# An antibody Fv against bacterial acylphosphatase

The starting design is an antibody Fv that sits across a helix of a bacterial acylphosphatase and reaches the neighbouring loops and strands.

Target: MRARKFWVSGQVQGVGYRYFAVRVARELGLKGWVRNLSDGRVEAYAAGPARLLEDFEARLRQGPPAGEVRGVEVEDSSHDGRIEGFDIR

Starting design: VH: QVQLVQSGAEVKKPGSSVKVSCKASGYTFTDAFLHWVRQAPGQGLEWMGIIDPEDGAPYYNQRFKGRVTITADESTSTAYMELSSLRSEDTAVYYCARPEYGTHYIAYWGQGTLVTVSS VL: DIVMTQTPLSLSVTPGQPASISCRSSQSLQDIIGDNWLHWYLQKPGQSPQLLIYKASNRASGVPDRFSGSGSGTDFTLKISRVEAEDVGVYYCMQNLREPATFGQGTKLEIK

Computed backbone of the complex, before any changes:
């Protein structure tokens, strides 16, 4: 089990990005959260197998149909074992 | 404690529109998605759509796309579902609902709003 | 859409006897890591639905331990070990692995 943090830039707020991220994480069985940042980015934390975290990153770069993702920054993170689902913050 | 309180029952004519409200309390409104689910008399449950209250972005069951509009007003902690071009088949109890915190499964339901469409 | 099929559609049970409800999905509800996105709800007469079981086998908070869920993939079962009068209502299975979320047609449980 590994954990990563993601920062998504572009036209990513107001386009259903949090729900998109939650749907993808649910399908992949990842734990974590997603939130909007005041600077217009979307921040996500996800924990799970490294291969599924790579799939998650690819889907974040794609984004929901209404959005336009300019980039995704990724950073390894500490695993928070108290997070049991994947939800918005 | 989480509460979802819906507007009262309505009687509508075919071809008109209805707007049902759902006032949330007991939690931070933007911390949970809100779902809309309906139930025709004597029938099962049908998922209509979901909204993220923070960004106002809805997702609809395609069966309702074009007739349903789901919105949220953060300042009043209230979500709305509007259904247009009403038909008799739209007679149903309409529920708003939200998931358990940290999950994707619906756990908290409003009391339901009966919408009756009759000529 | 994933079709959810419940059997039986109606069940009449003597108090204290067990009850069993089956739910079958048209596609697997299992995610990549093995969790099953199948949930059970009870709608008592005149009430909103209430969550009983989430992810196939986990009892929701406050749900008596006479309720249990099992199954995986496409076949799921809700069991009530000893039916009580308060268990009367319509039981629904629901999946939310794929959009749209879909419900079974319901199983009405009555007391004989």

The structures are computed rather than measured, so every effect on binding is a prediction. Numbering runs sequentially along each chain, not by an antibody scheme. Binder residues are labelled heavy or light, and unlabelled residues are the target's.

The heavy chain covers one end of the helix. Heavy D52 and E54 form salt bridges with R18, heavy F33 rests against Y19, V22 and I88, and CDR-H3 reaches F86 and D87. Further along, light E99 pairs with R23, light W37 lies against R26, and light R98 pairs with E27. At the far end, CDR-L1 meets L28, G29 and L52. Each candidate is built on the best design so far, the template, and compared with it.

## 1. Heavy H104Q

The heavy H104Q candidate is predicted to form a tighter complex than the template. Glutamine keeps histidine's contact with V22 and its hydrogen bond to the F86 backbone, trading packing against R26 for a hydrogen bond to D87. Light D35 also gains a salt bridge to K31. These new polar contacts probably explain the gain, and the mutation is carried forward.

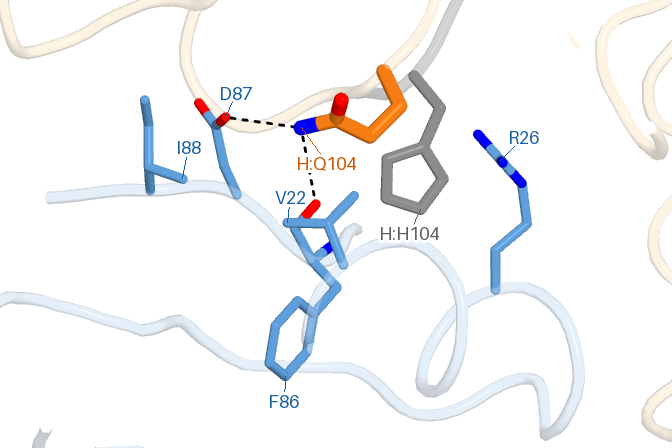
Heavy H104Q near V22, F86 and D87, with the old side chain gray, the new one orange and target residues blue. Each close-up shows one of several predicted models, with close polar atoms joined by dashes; the discussion ignores those that don't recur across predictions.

## 2. Heavy D52E and heavy Y59E

The candidate with heavy D52E and Y59E loses a great deal of predicted affinity. Heavy E52 still pairs with R18, and heavy E59 still touches Y19, but heavy T30 loses its backbone hydrogen bond to R18 and heavy E54 leaves N36. The longer acid may disturb this network, though removing the aromatic ring could also matter.

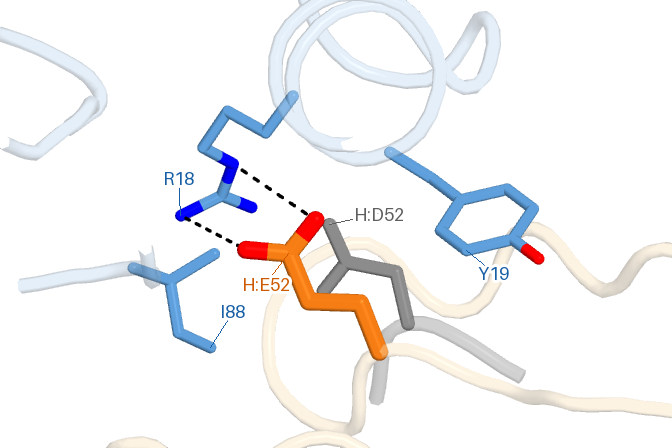
Heavy D52E beside R18, Y19 and I88.

## 3. Light W37Y

Computed affinity after light W37Y is reduced. Either ring at this framework position lies against R26, so the contacts leave the loss unexplained. Perhaps the broader indole supports the arginine better.

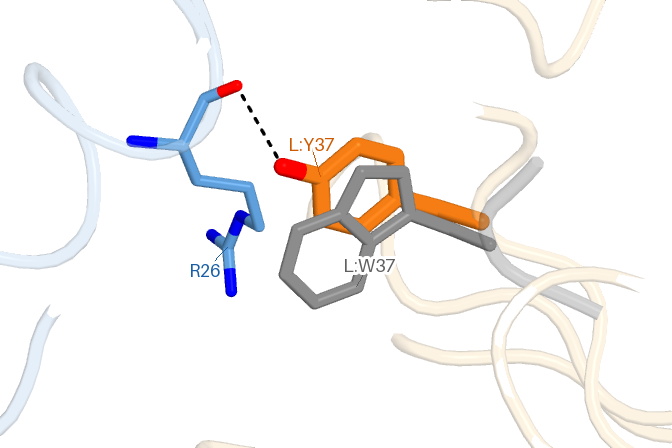
Light W37Y next to R26.

## 4. Heavy D52K

With heavy D52K, the binder is predicted to fall far short of the template. No reliable placement on the target emerges. Lysine replaces a salt-bridge partner of R18 with a positive charge, so repulsion is a likely cause.

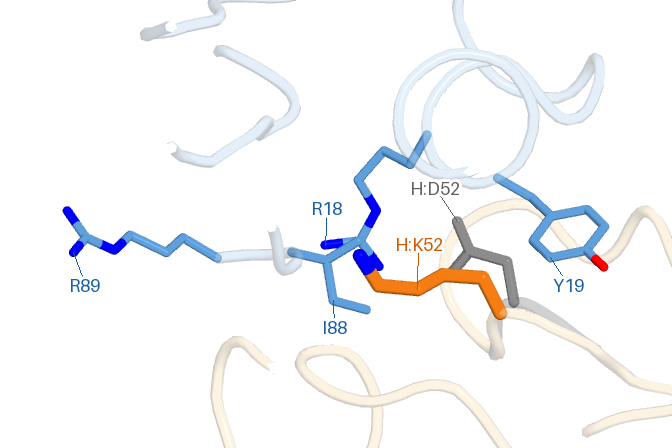
Heavy D52K laid onto the earlier design's pose, near R18, Y19, I88 and R89.

## 5. Heavy D52N and heavy E100T

As for heavy D52N with E100T, modelled binding is far looser. The Fv sits differently: heavy N52, no longer paired with R18, hydrogen-bonds to the G48 backbone and touches P49. Heavy E100 only grazed D87, and threonine finds no lasting partner. Losing the charge facing R18 may unseat the Fv, but the mutations' effects cannot be separated.

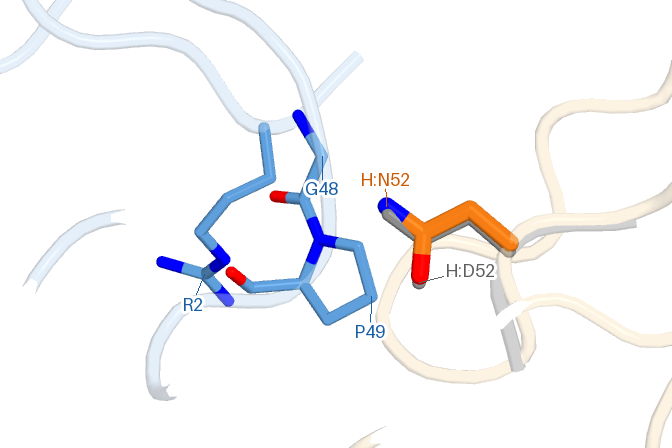
Heavy D52N near R2, G48 and P49, with the old binder laid onto the new pose.

## 6. Light E99W

For light E99W, predicted binding strength shrinks sharply. Glutamate lay against Y19 and R23, hydrogen-bonding to the first and pairing with the second. The tryptophan candidate cannot be placed with confidence, possibly because the ring is too bulky for this space.

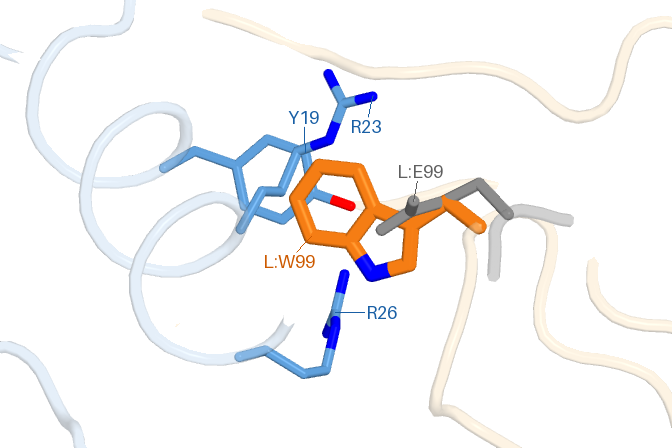
Light E99W laid onto the earlier design's pose, beside Y19, R23 and R26.

## 7. Heavy Q104S and light D35N

With heavy Q104S and light D35N, the complex is expected to be much less tight than the template's. Serine seems too short to keep glutamine's hydrogen bonds to F86 and D87, and heavy G102 loses its bond to D87 too. Neutral light N35 gives up the K31 salt bridge. Either mutation could be responsible.

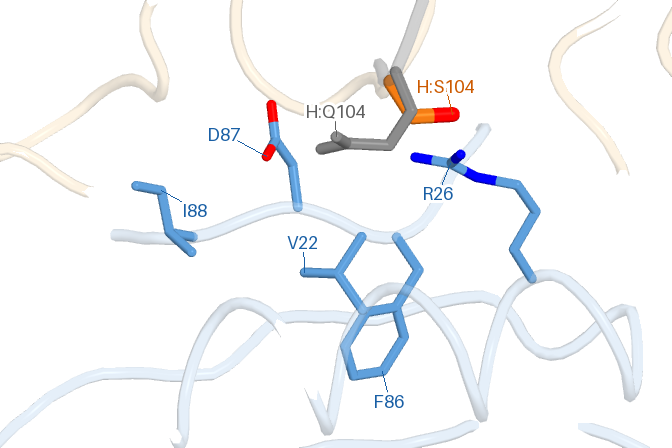
Heavy Q104S among V22, R26, F86 and D87.

## 8. Light I33M

The light I33M candidate gains predicted affinity. Isoleucine touched G29 and P49, and methionine keeps both while reaching L52. Its longer, flexible side chain plausibly covers this nonpolar patch better. This candidate becomes the template.

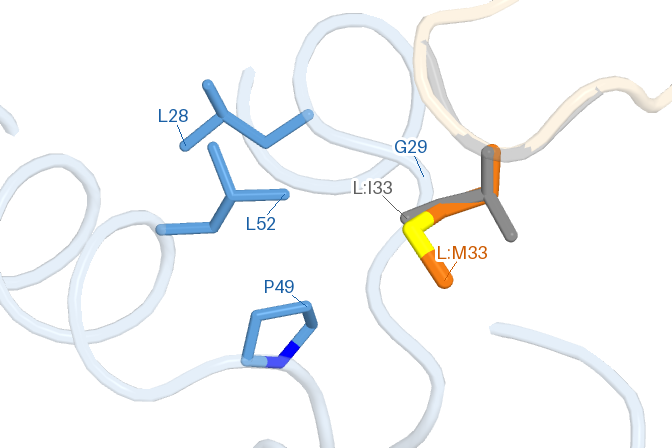
Light I33M beside L28, G29, P49 and L52.

## 9. Heavy Y101E and light I32K

Modelled affinity after heavy Y101E and light I32K is improved. Heavy position 101 only brushes D87 before and after. Light K32 retains the packing against L28 and L52, as lysine's long hydrocarbon stem allows, and adds a backbone-to-backbone hydrogen bond with E27. That bond may help, but neither mutation is tested alone. Both join the template.

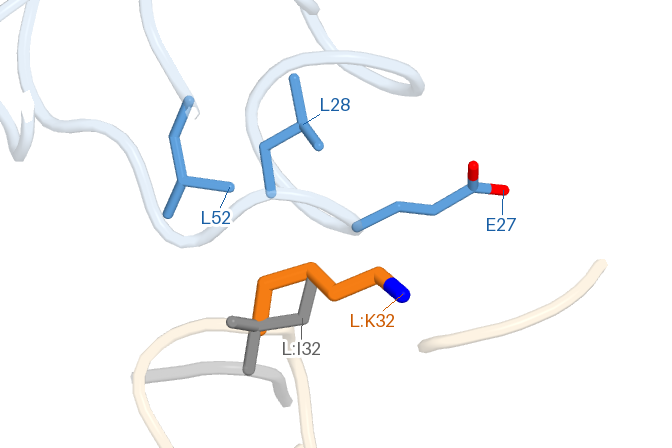
Light I32K beside E27, L28 and L52.

## 10. Light E99D

The binder with light E99D roughly matches the template in predicted binding. Aspartate preserves the Y19 hydrogen bond, the R23 salt bridge and the packing against both, so the shorter acid apparently reaches well enough. The template keeps glutamate.

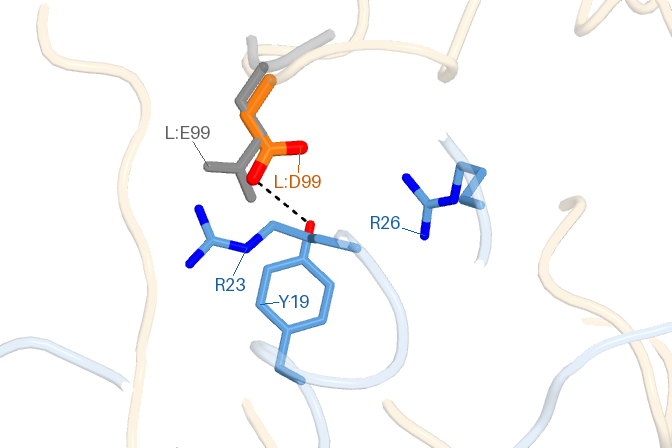
Light E99D near Y19, R23 and R26.

## 11. Heavy G102P

With heavy G102P, the Fv is predicted to bind much like the template. Proline, which has no backbone NH, replaces glycine's hydrogen bond to D87 with packing. Elsewhere, light L97 gains contact with E27, while heavy Y59 loses its bond to G16, heavy Q104 leaves V22, and heavy E101 approaches the like-charged D87. These shifts seem to cancel, and glycine stays.

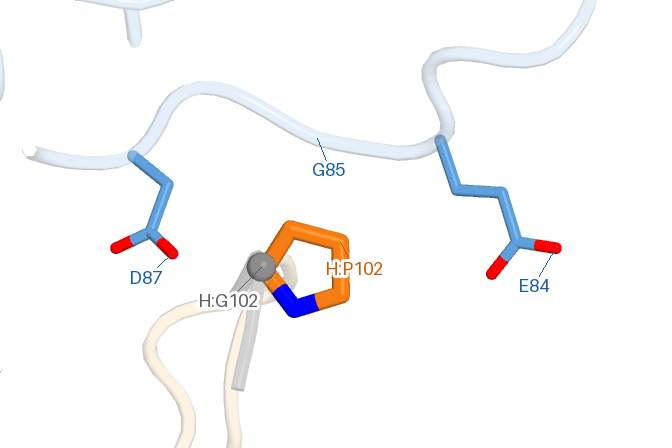
Heavy G102P beside E84, G85 and D87.

## 12. Heavy G102V

For heavy G102V, computed binding strength drops steeply. Valine loses the D87 hydrogen bond and touches E84 instead. Across the interface, the bond from light K32 to E27 and the salt bridge from light E99 to R23 disappear, although CDR-L3 gains backbone bonds to R23. Since proline gave up the D87 bond without penalty, the likelier problem is valine's branched shape shifting the fit.

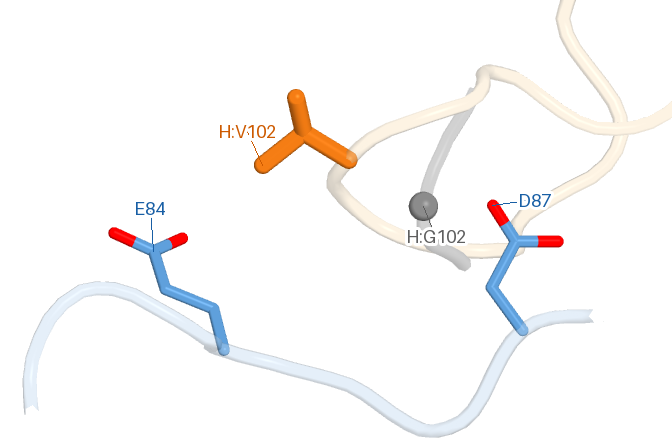
Heavy G102V beside E84 and D87.

## 13. Heavy D52N and heavy Q104V

Heavy D52N with Q104V gives a predicted complex far weaker than the template's. No dependable pose emerges, so the new contacts are unknown. Removing both a charge facing R18 and the amide bonded to D87 plausibly weakens two anchors at once.

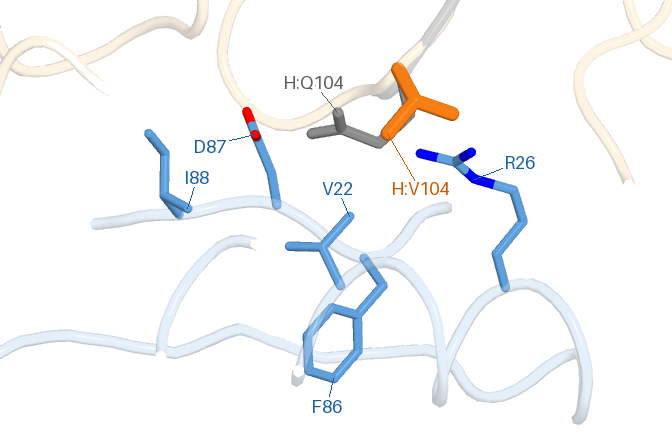
Heavy Q104V laid onto the earlier design's pose, near V22, F86 and D87.

## 14. Heavy F33M and light E99Q

The candidate with heavy F33M and light E99Q suffers a large loss of predicted affinity. Methionine still meets Y19, V22 and I88. Glutamine hydrogen-bonds to Y19 and R23 but lacks glutamate's salt bridge and packing. The cost could lie there, in the loss of phenylalanine's flat ring, or in both.

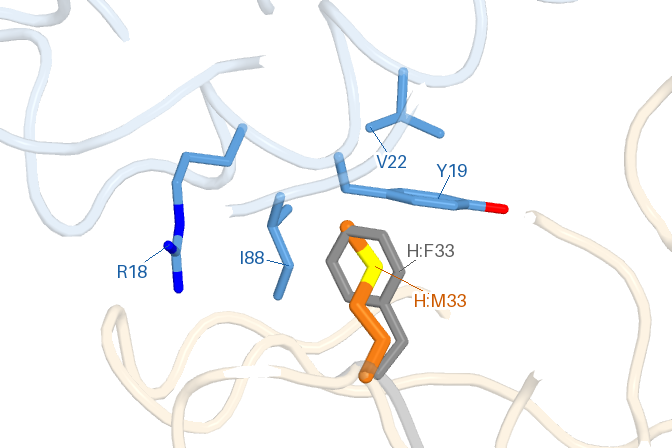
Heavy F33M among R18, Y19, V22 and I88.

## 15. Light L97Y

Expected affinity after light L97Y is essentially unchanged. Leucine only skimmed R26 and E27, whereas tyrosine leans on E27. A ring against an acidic side chain probably offers little, and the mutation is not kept.

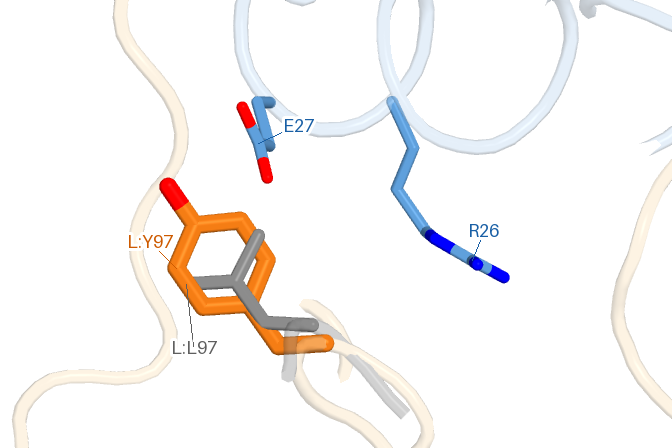
Light L97Y near R26 and E27.

## 16. Light E99M

The binder with light E99M is predicted to be about level with the template. Methionine stays against Y19 but gives up the hydrogen bond there and the salt bridge to R23. The backbones of light N96 and L97 now bond to R23, which may compensate. The charge therefore looks dispensable, though the template retains it.

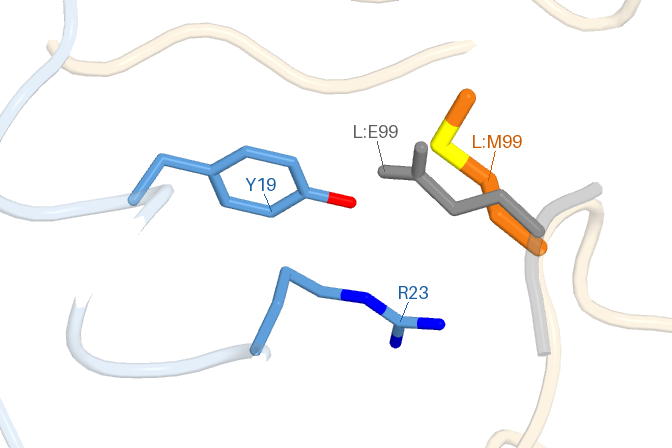
Light E99M beside Y19 and R23.

## 17. Light M33Q

As for light M33Q, modelled binding is much like the template's. Glutamine still covers G29, P49 and L52, loses methionine's contact with target M1, and hydrogen-bonds to the L28 and G29 backbones. Reach may matter more here than being strictly nonpolar. Methionine stays.

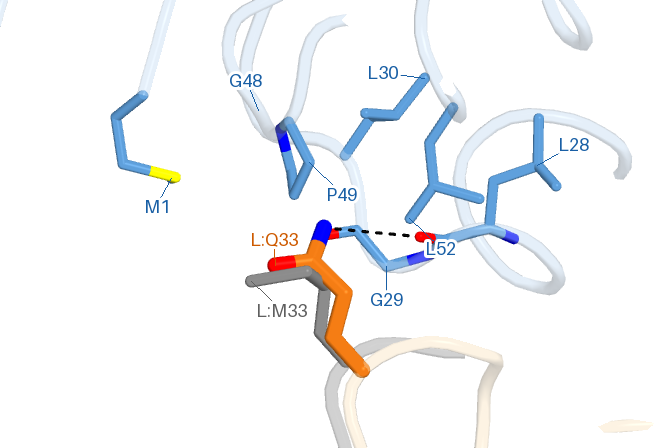
Light M33Q among M1, L28, G29, P49 and L52.

## The final design

The best design is candidate 9, carrying heavy Y101E and H104Q with light I32K and I33M. It is predicted to bind far better than the starting Fv, and its interface is modelled with confidence.

Final design: VH: QVQLVQSGAEVKKPGSSVKVSCKASGYTFTDAFLHWVRQAPGQGLEWMGIIDPEDGAPYYNQRFKGRVTITADESTSTAYMELSSLRSEDTAVYYCARPEEGTQYIAYWGQGTLVTVSS VL: DIVMTQTPLSLSVTPGQPASISCRSSQSLQDKMGDNWLHWYLQKPGQSPQLLIYKASNRASGVPDRFSGSGSGTDFTLKISRVEAEDVGVYYCMQNLREPATFGQGTKLEIK

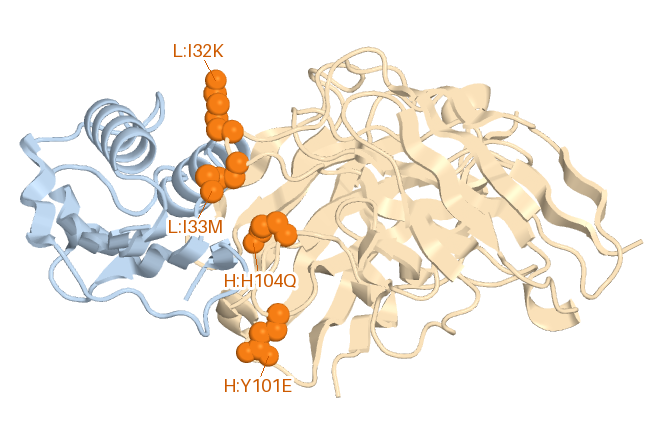
The whole final complex, with the target pale blue, the binder pale orange and side chains that differ from the start as orange spheres.

## What this target wants

Around R18, the predictions favor a short acid at heavy 52, alongside heavy E54. Every candidate replacing that aspartate fares far worse, although only lysine is tested alone. Along the helix, they favor tryptophan over tyrosine at light 37, against R26. Keeping heavy F33 over Y19, V22 and I88, and light D35 opposite K31, also looks prudent, though that evidence comes from paired mutations.

Near D87, the models prefer glutamine at heavy 104, a polar side chain long enough to hydrogen-bond there. By G29, P49 and L52, they prefer a long, flexible residue at light 33, either methionine or glutamine. Light K32 and heavy E101 are supported only as a pair.

Light 99, facing Y19 and R23, accepts glutamate, aspartate or methionine, and heavy 102 accepts glycine or proline. The predictions argue most clearly against tryptophan's bulk at light 99, branched valine at heavy 102, and a positive charge facing R18.